# Reading a minibinder interface on an N-alpha-acetyltransferase

The surface this binder covers runs from a strand bearing aromatic side chains, past a pair of opposite charges, to tyrosine-containing loops and the edge of a helix. It belongs to an N-alpha-acetyltransferase from Thermoprotei, and the binder is a helical miniprotein of 72 residues.

Target sequence: MEIAEKTEGKDFVIRNARMDDIDQIIKINRATLPENYPYYFFVEHLKEYGLAFFVAVVENKVVGYIMPRIEWGFSNLKQLPALVRKGHVVSIAVLEEYRRKGIATSLLEHSMRSMKNDYNAEEVYLEVRVSNYAAISLYEKLGFKKVKVLKNYYADGEDAYLMARSL

Starting binder: MTEDEIEALSAKIFQELLALMSMSDEEFKRAYRRIRRTLKRNPGKAEQFRIQHSVLESEYRRRFGDRAFAQQ

Co-folded model of the target and the binder:
């Protein structure tokens, strides 16, 4: 049984992504972000990290997604070099018509819970355009902090913040 | 390769990975190519080097971001 949650006027369902969602996910990616990944990239991440890969559904339509990666690397949060397992929010997007309804927050919360519980990640990080004030504010409310600036990170030359938090 | 040789190479690779933290981006790119080649030259040992490979790619992403779609 699929469980619909109605929270604070919300009328959307968060569930794990499936292979038959990939075409809709790609359409969302192309409609909302200039960083467009090929089909095989979404498939690889779904196969490798599917427990942390989620979609948001409204009336049987996929309207948002979060694509994760789990990796070993040096901590973004500890002062001394430490190898830790890190979650990476590789891509997150919500269709414009469905924004400001708590969908991005819910996608992040589900994915981070899985990163911790299913993949034993200790930290999570992401990149965000320095001009994307709304997204930065959302991430700060969720406990992310700015760790560093990645100069000229985006194809149009815009800088990114690398933001991270503990899990 | 013998098990002792694998352990010695693994230790050497970890030392090189630690050194990456202090490198300039130019130095890092040279080291990255060398370490990546070493890891790929040992395909039958991929499981034994999976953490080192992940760390290498993670440090690349920390410096330059995830541009896998442009490079594949």
């Amino acid at each position: 049984m699929e469980i619909a949650e109605k929270t604070e006027g919300k009328d959307f369902v968060i569930r794990n992504a499936r292979m038959d969602d990939i075409d809709q996910i790609i359409k969302i990616n192309r409609a909302t972000l200039p960083e467009n990944y090929p089909y095989y990239f979404f498939v690889e991440h779904l196969k490798e990290y599917g427990l942390a890969f989620f979609v948001a559904v409204v009336e049987n339509k996929v309207v948002g997604y979060i694509m994760p990666r789990i990796e070993w690397g040096f901590s973004n949060l500890k002062q001394l070099p430490a190898l830790v397992r890190k979650g990476h929010v590789v891509s997150i997007a919500v269709l414009e018509e469905y924004r400001r309804k708590g969908i991005a927050t819910s996608l992040l919360e589900h994915s981070m819970r899985s990163m911790k519980n299913d993949y034993n990640a200790e930290e999570v990080y992401l990149e965000v355009r320095v001009s994307n004030y709304a997204a930065i504010s959302l991430y700060e409310k969720l406990g992310f902090k700015k760790v560093k600036v990645l100069k000229n990170y985006y194809a149009d030359g815009e800088d990114a913040y690398l933001m991270a938090r503990s899990l | 390769m013998t098990e002792d040789e694998i352990e010695a190479l693994s230790a050497k690779i970890f030392q090189e990975l630690l050194a990456l933290m202090s490198m300039s981006d130019e130095e890092f790119k040279r080291a990255y190519r060398r370490i990546r080649r070493t890891l790929k030259r040992n395909p039958g040992k991929a499981e034994q080097f999976r953490i080192q490979h992940s760390v290498l790619e993670s440090e690349y992403r920390r410096r330059f971001g995830d541009r896998a779609f442009a490079q594949q």

Every structure and outcome here is a computational prediction about the interface, not a measurement.

At the start, the binder's first helix lies against target Phe74 and Leu83, while its third runs from target Trp72 past Glu71 and Arg69 to Tyr37 and Phe41. Each mutant makes one substitution in the best binder so far, called the reference.

## Gly65 to Met

Is the Gly65 to Met mutant predicted to bind more tightly than the starting design? Yes, more tightly, and it becomes the reference.

In the third helix, Gly65 only grazes target Tyr153, whereas methionine rests against target Phe41. Covering that ring plausibly helps, as may replacing a flexible glycine within a helix. The binder also shifts: its Phe14 gains target Phe74 and Pro81, while its Ser54 and Ser58 lose hydrogen bonds, so the benefit need not be purely local.

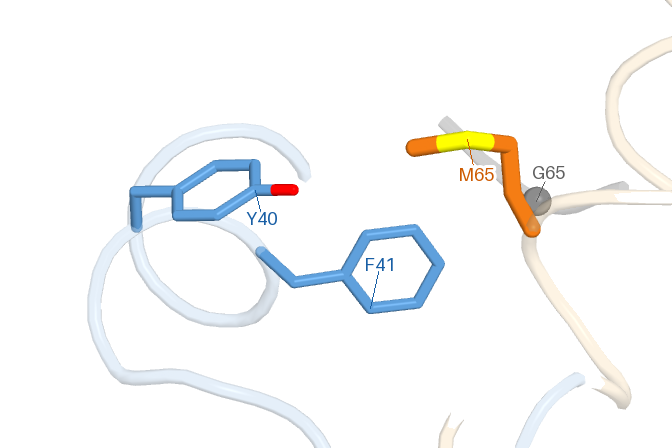
Gly65 to Met beside target Tyr40 and Phe41, with the earlier binder overlaid on the new pose, the old residue gray, the new orange and the target's blue. Throughout, dashed lines are the polar contacts of just the one model drawn; only those that persist from model to model count as bonds in the text.

## Asp66 to Gln

Would Asp66 to Gln be expected to bind better or worse than the reference? Worse, so aspartate stays.

Asp66, in the third helix, forms a salt bridge with target Arg69 and a backbone hydrogen bond to target Tyr37. Neutral glutamine gives up both and lies against target Glu35 and Tyr153. Elsewhere the binder gains hydrogen bonds and loses packing, which makes the decline hard to pin on any single contact.

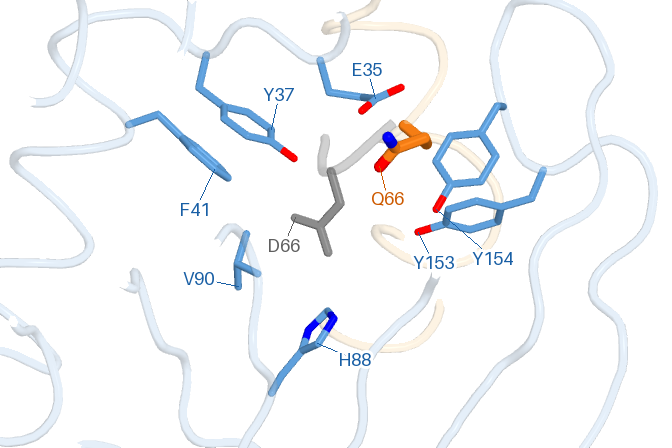
Asp66 to Gln among target Glu35, Tyr37, Phe41 and Tyr153.

## Phe14 to Met

Is Phe14 to Met a help, a hindrance or neither for predicted binding? A hindrance, and it is set aside.

From the first helix, Phe14 touches target Phe74, Pro81 and Leu83. Methionine keeps Phe74 and Leu83 but misses the proline. A broad ring seems to span this nonpolar patch better than a slender, flexible chain.

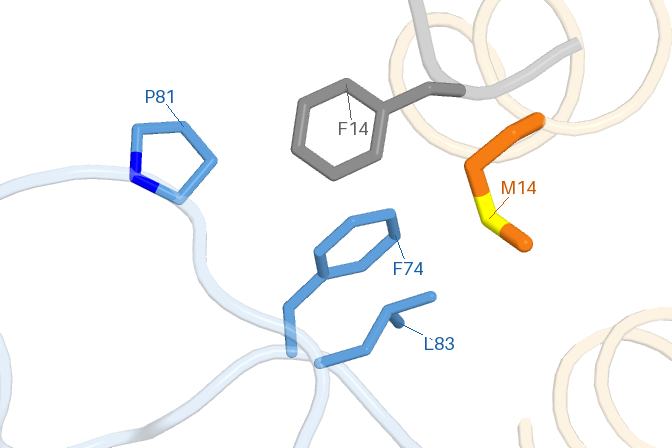
Phe14 to Met beside target Phe74, Pro81 and Leu83.

## Asp66 to Arg

Which way does modelled binding move with Asp66 to Arg? It stays about flat, and the reference is unchanged.

Reversing the charge removes the salt bridge to target Arg69, and the backbone bond to target Tyr37 goes too. Arginine instead leans on target Tyr153 as the binder repositions. The salt bridge therefore appears replaceable: perhaps the new arrangement compensates in a way that glutamine's does not.

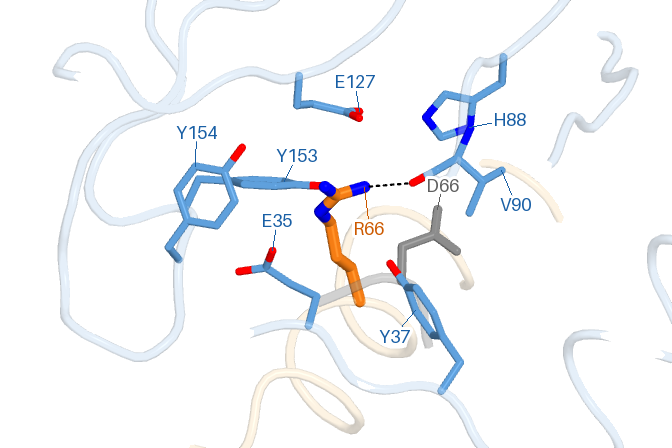
Asp66 to Arg among target Glu35, Tyr37, Glu127 and Tyr153.

## Met21 to Ile

Does Met21 to Ile retain, exceed or fall short of the reference's predicted binding? It falls short, so methionine remains.

Either side chain at this first-helix position touches target Phe74, but in the mutant, binder Phe14 loses target Pro81. The shorter, branched isoleucine may meet the ring differently and unsettle packing further along the helix.

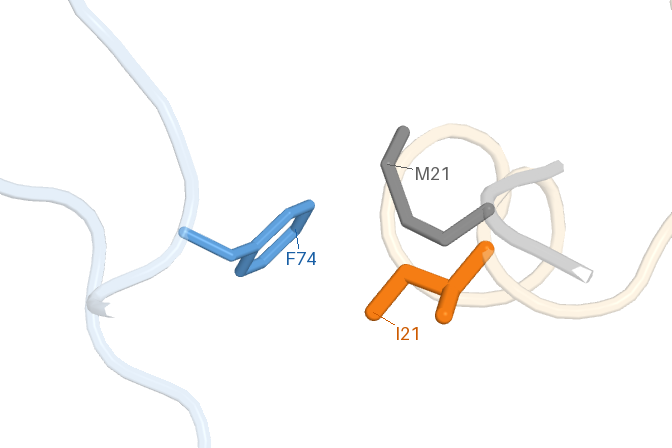
Met21 to Ile beside target Phe74.

## Arg62 to His

Is the Arg62 to His mutant computed to bind more tightly than the reference? Yes, and histidine is carried forward.

Arg62, in the third helix, only brushes target Tyr125, Glu127, Leu150 and Tyr153. Histidine makes hydrogen bonds to target Glu71 and Tyr125. Its compact ring can both donate and accept such bonds, which probably suits these partners. Binder Ala70 may contribute too, as it now meets target Tyr153 and Tyr154 and bonds backbone to backbone with target Ala155.

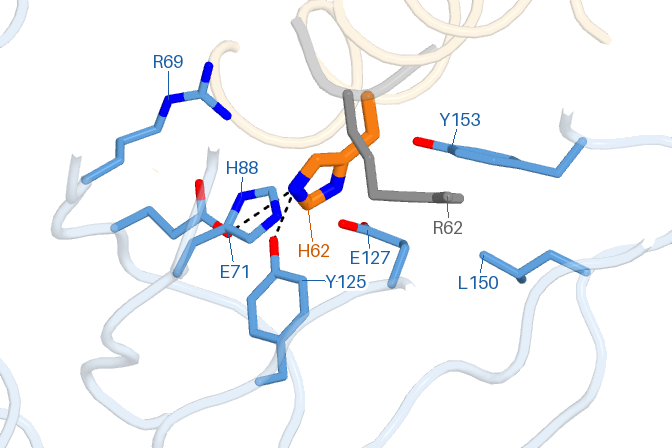
Arg62 to His among target Glu71, Tyr125, Glu127 and Tyr153.

## Gln72 to Asp

Should we expect better or worse binding from Gln72 to Asp? The prediction is worse, and glutamine is kept.

Gln72 ends the binder in a loop and hydrogen-bonds to the backbone of target Asn36. Aspartate, shorter and lacking the amide's donor group, finds no lasting partner. Binder Met65 also leaves target Phe41, and binder Ala70 trades target Tyr153 and Tyr154 for Glu35, suggesting that glutamine helps position this whole end.

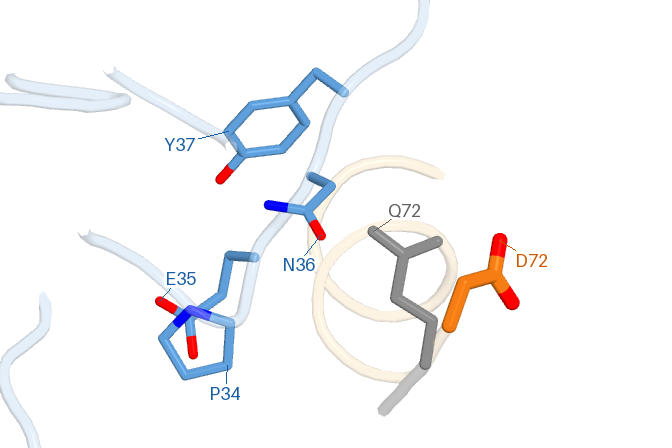
Gln72 to Asp beside target Pro34, Glu35, Asn36 and Tyr37.

## Leu18 to Phe

What is your verdict on Leu18 to Phe: help, hindrance or neither? A hindrance to predicted binding, so leucine stays.

Both residues reach from the first helix to target Phe74 and Pro81, so the larger ring adds no partner. Further away, binder Asp66 comes close to the similarly negative target Glu71. Repulsion or an awkward fit could be responsible, though the local contacts do not settle it.

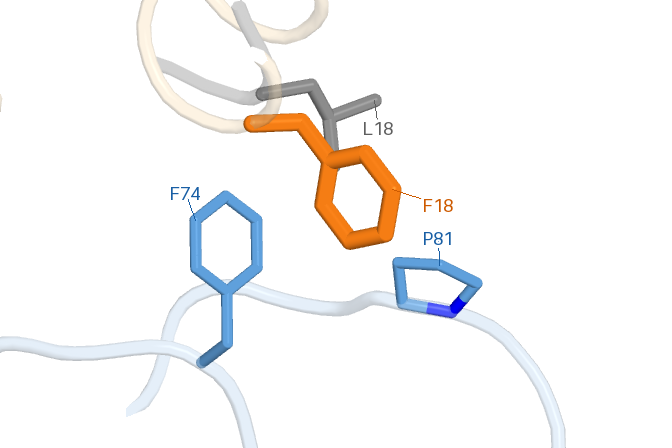
Leu18 to Phe beside target Phe74 and Pro81.

## Val55 to Ala

In which direction does Val55 to Ala move computed binding? Upward, making this mutant the reference.

Alanine keeps valine's contact with target Trp72, and binder Ile51, one turn away in the third helix, gains target Leu83. The smaller side chain may let the helix settle more comfortably against the tryptophan. Alanine also generally favors helices more than valine does.

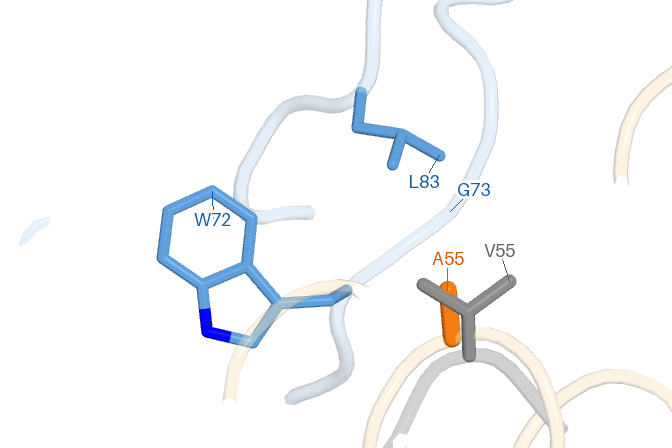
Val55 to Ala beside target Trp72, Gly73 and Leu83.

## Phe14 to Ile

Does the Phe14 to Ile mutant match, surpass or trail the reference in modelled binding? It trails, and phenylalanine remains.

Isoleucine holds target Phe74 but loses Pro81 and Leu83. Binder Leu17 picks up that leucine while binder Ile51 lets go of it. As with methionine, being hydrophobic seems insufficient here without the reach of the ring.

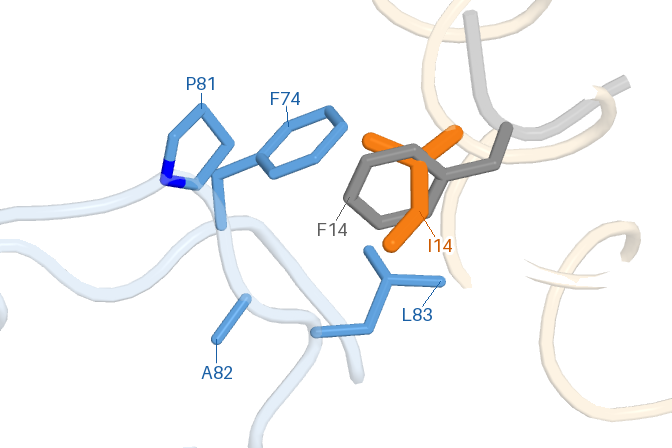
Phe14 to Ile among target Phe74, Pro81, Ala82 and Leu83.

## Phe69 to Met

Does Phe69 to Met give tighter predicted binding than the reference? No, weaker, so it is dropped.

Binder Phe69, late in the third helix, sits against target Tyr37, Pro38 and Phe41. Methionine keeps these and adds Tyr40. Among other rearrangements, however, binder Met65 loses target Phe41 and binder Ala70 loses target Tyr153. A rigid ring may seat this end better than a flexible chain that touches more residues.

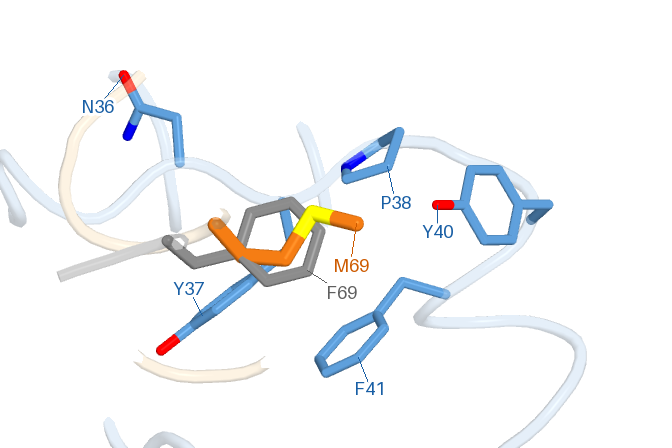
Phe69 to Met among target Tyr37, Pro38, Tyr40 and Phe41.

## Arg67 to Met

Would the Arg67 to Met mutant bind better or worse in the model? Far worse, and arginine stays.

Arg67, in the third helix, lies against target Tyr153, a pairing that can benefit from positive charge near an aromatic ring. The mutant cannot be placed reliably on the target, so its contacts and the cause of the decline remain uncertain.

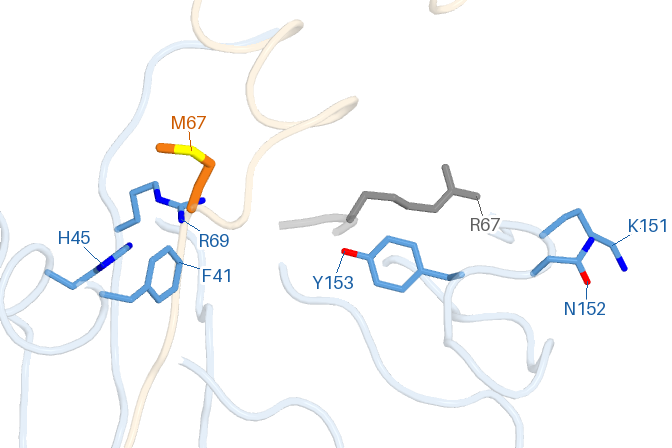
Arg67 to Met, with the mutant overlaid on the earlier pose, near target Arg69, Asn152 and Tyr153.

## Gln72 to Ala

Does Gln72 to Ala help predicted binding, hinder it or do neither? It hinders it greatly, and the reference stands.

Alanine loses the hydrogen bond to the backbone of target Asn36 and merely skims target Ala155. Neighboring binder Gln71 also loses its bond to the backbone of target Tyr154. Together with the aspartate result, this suggests that a long, neutral amide helps secure the binder's tail.

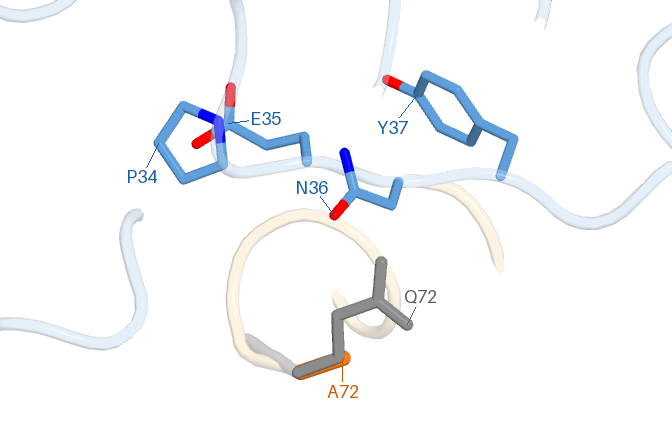
Gln72 to Ala beside target Pro34, Glu35, Asn36 and Tyr37.

## Ile51 to Phe

Where does expected binding go with Ile51 to Phe? Sharply downward, so isoleucine is retained.

From the third helix, Ile51 touches target Trp72 and Leu83, while phenylalanine reaches only the tryptophan. Distant binder Gln71 loses its bond to the backbone of target Tyr154. The bulky ring may disturb how the helix lies, although these modest contact changes hardly explain so large a fall.

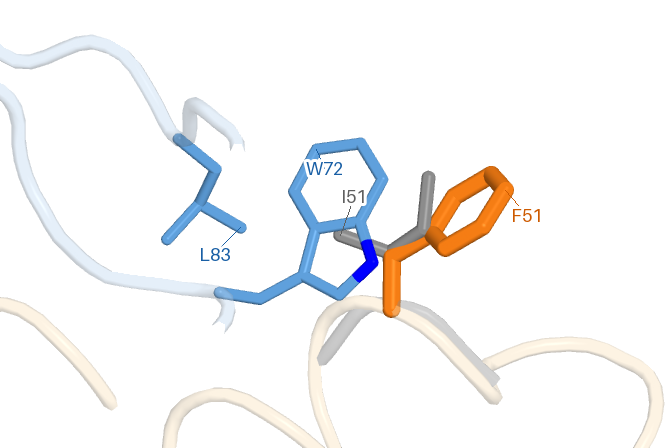
Ile51 to Phe beside target Trp72 and Leu83.

## Phe69 to Leu

Does Phe69 to Leu keep, exceed or fall below the reference's computed binding? It falls below, and phenylalanine stays.

Leucine holds target Pro38 and Phe41 but misses Tyr37. Binder His62 and Arg67 gain hydrogen bonds, yet binder Met65 and Ala70 again lose target Phe41 and Tyr153, respectively. Both replacements at position 69 share those losses, supporting the idea that the ring organizes its neighbors.

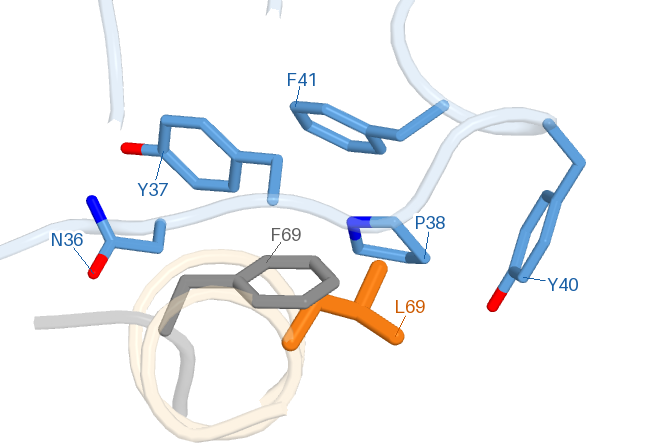
Phe69 to Leu among target Tyr37, Pro38 and Phe41.

## Pro43 to Leu

Is the Pro43 to Leu mutant predicted to hold the target more tightly than the reference? Yes, and leucine is adopted.

Neither residue at this second-helix position makes lasting contact with the target, and binder Ser58 loses a hydrogen bond to the backbone of target Trp72. The contacts do not explain the gain. Proline tends to disrupt helices, so its removal may benefit the binder's own fold.

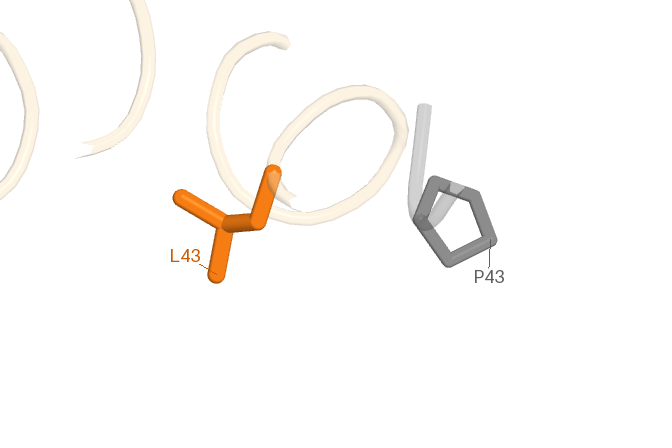
Pro43 to Leu, with the earlier binder overlaid on the new pose and no target residue near enough to draw.

## What the predictions favor

The best design combines Gly65 to Met, Arg62 to His, Val55 to Ala and Pro43 to Leu. Its interface is confidently modelled, and its predicted binding is far better than the start's.

Final binder: MTEDEIEALSAKIFQELLALMSMSDEEFKRAYRRIRRTLKRNLGKAEQFRIQHSALESEYRHRFMDRAFAQQ

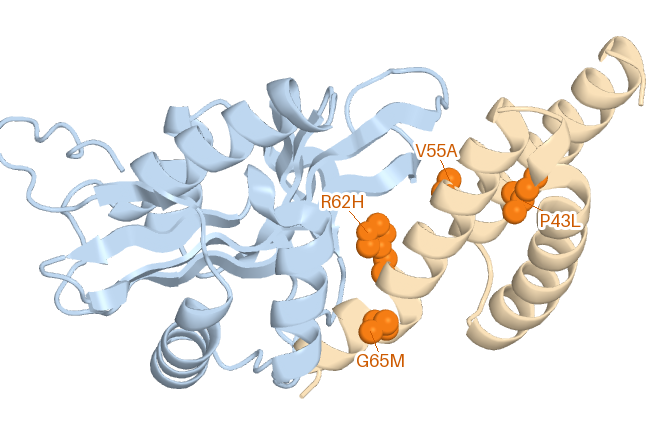
The final complex, with the target pale blue, the binder pale orange and side chains that differ from the start as orange spheres.

Around target Trp72, Phe74, Pro81 and Leu83, the predictions favor carefully sized hydrophobic side chains. The binder does best with an aromatic ring at 14, leucine at 18, flexible methionine at 21, isoleucine at 51 and small alanine at 55.

In the polar middle, they favor binder His62 bonding to target Glu71 and Tyr125. Binder Asp66 pairs with target Arg69, although arginine at 66 does about as well and glutamine does worse.

At the far end, they favor binder Met65 on target Phe41, binder Phe69 across target Tyr37, Pro38 and Phe41, and binder Arg67 against target Tyr153. Binder Ala70 and Gln71 hold the backbone of the loop around that tyrosine. Glutamine is also preferred at binder position 72, even though its bond to target Asn36 is not a steady feature of the final model. Away from the interface, leucine is favored over proline at 43.

The predictions argue against enlarging binder position 18, shortening 21 to isoleucine, or trading the rings at 14 and 69 for nonaromatic chains. They argue most strongly against a bulky ring at 51, methionine in place of Arg67, and trimming Gln72 to alanine.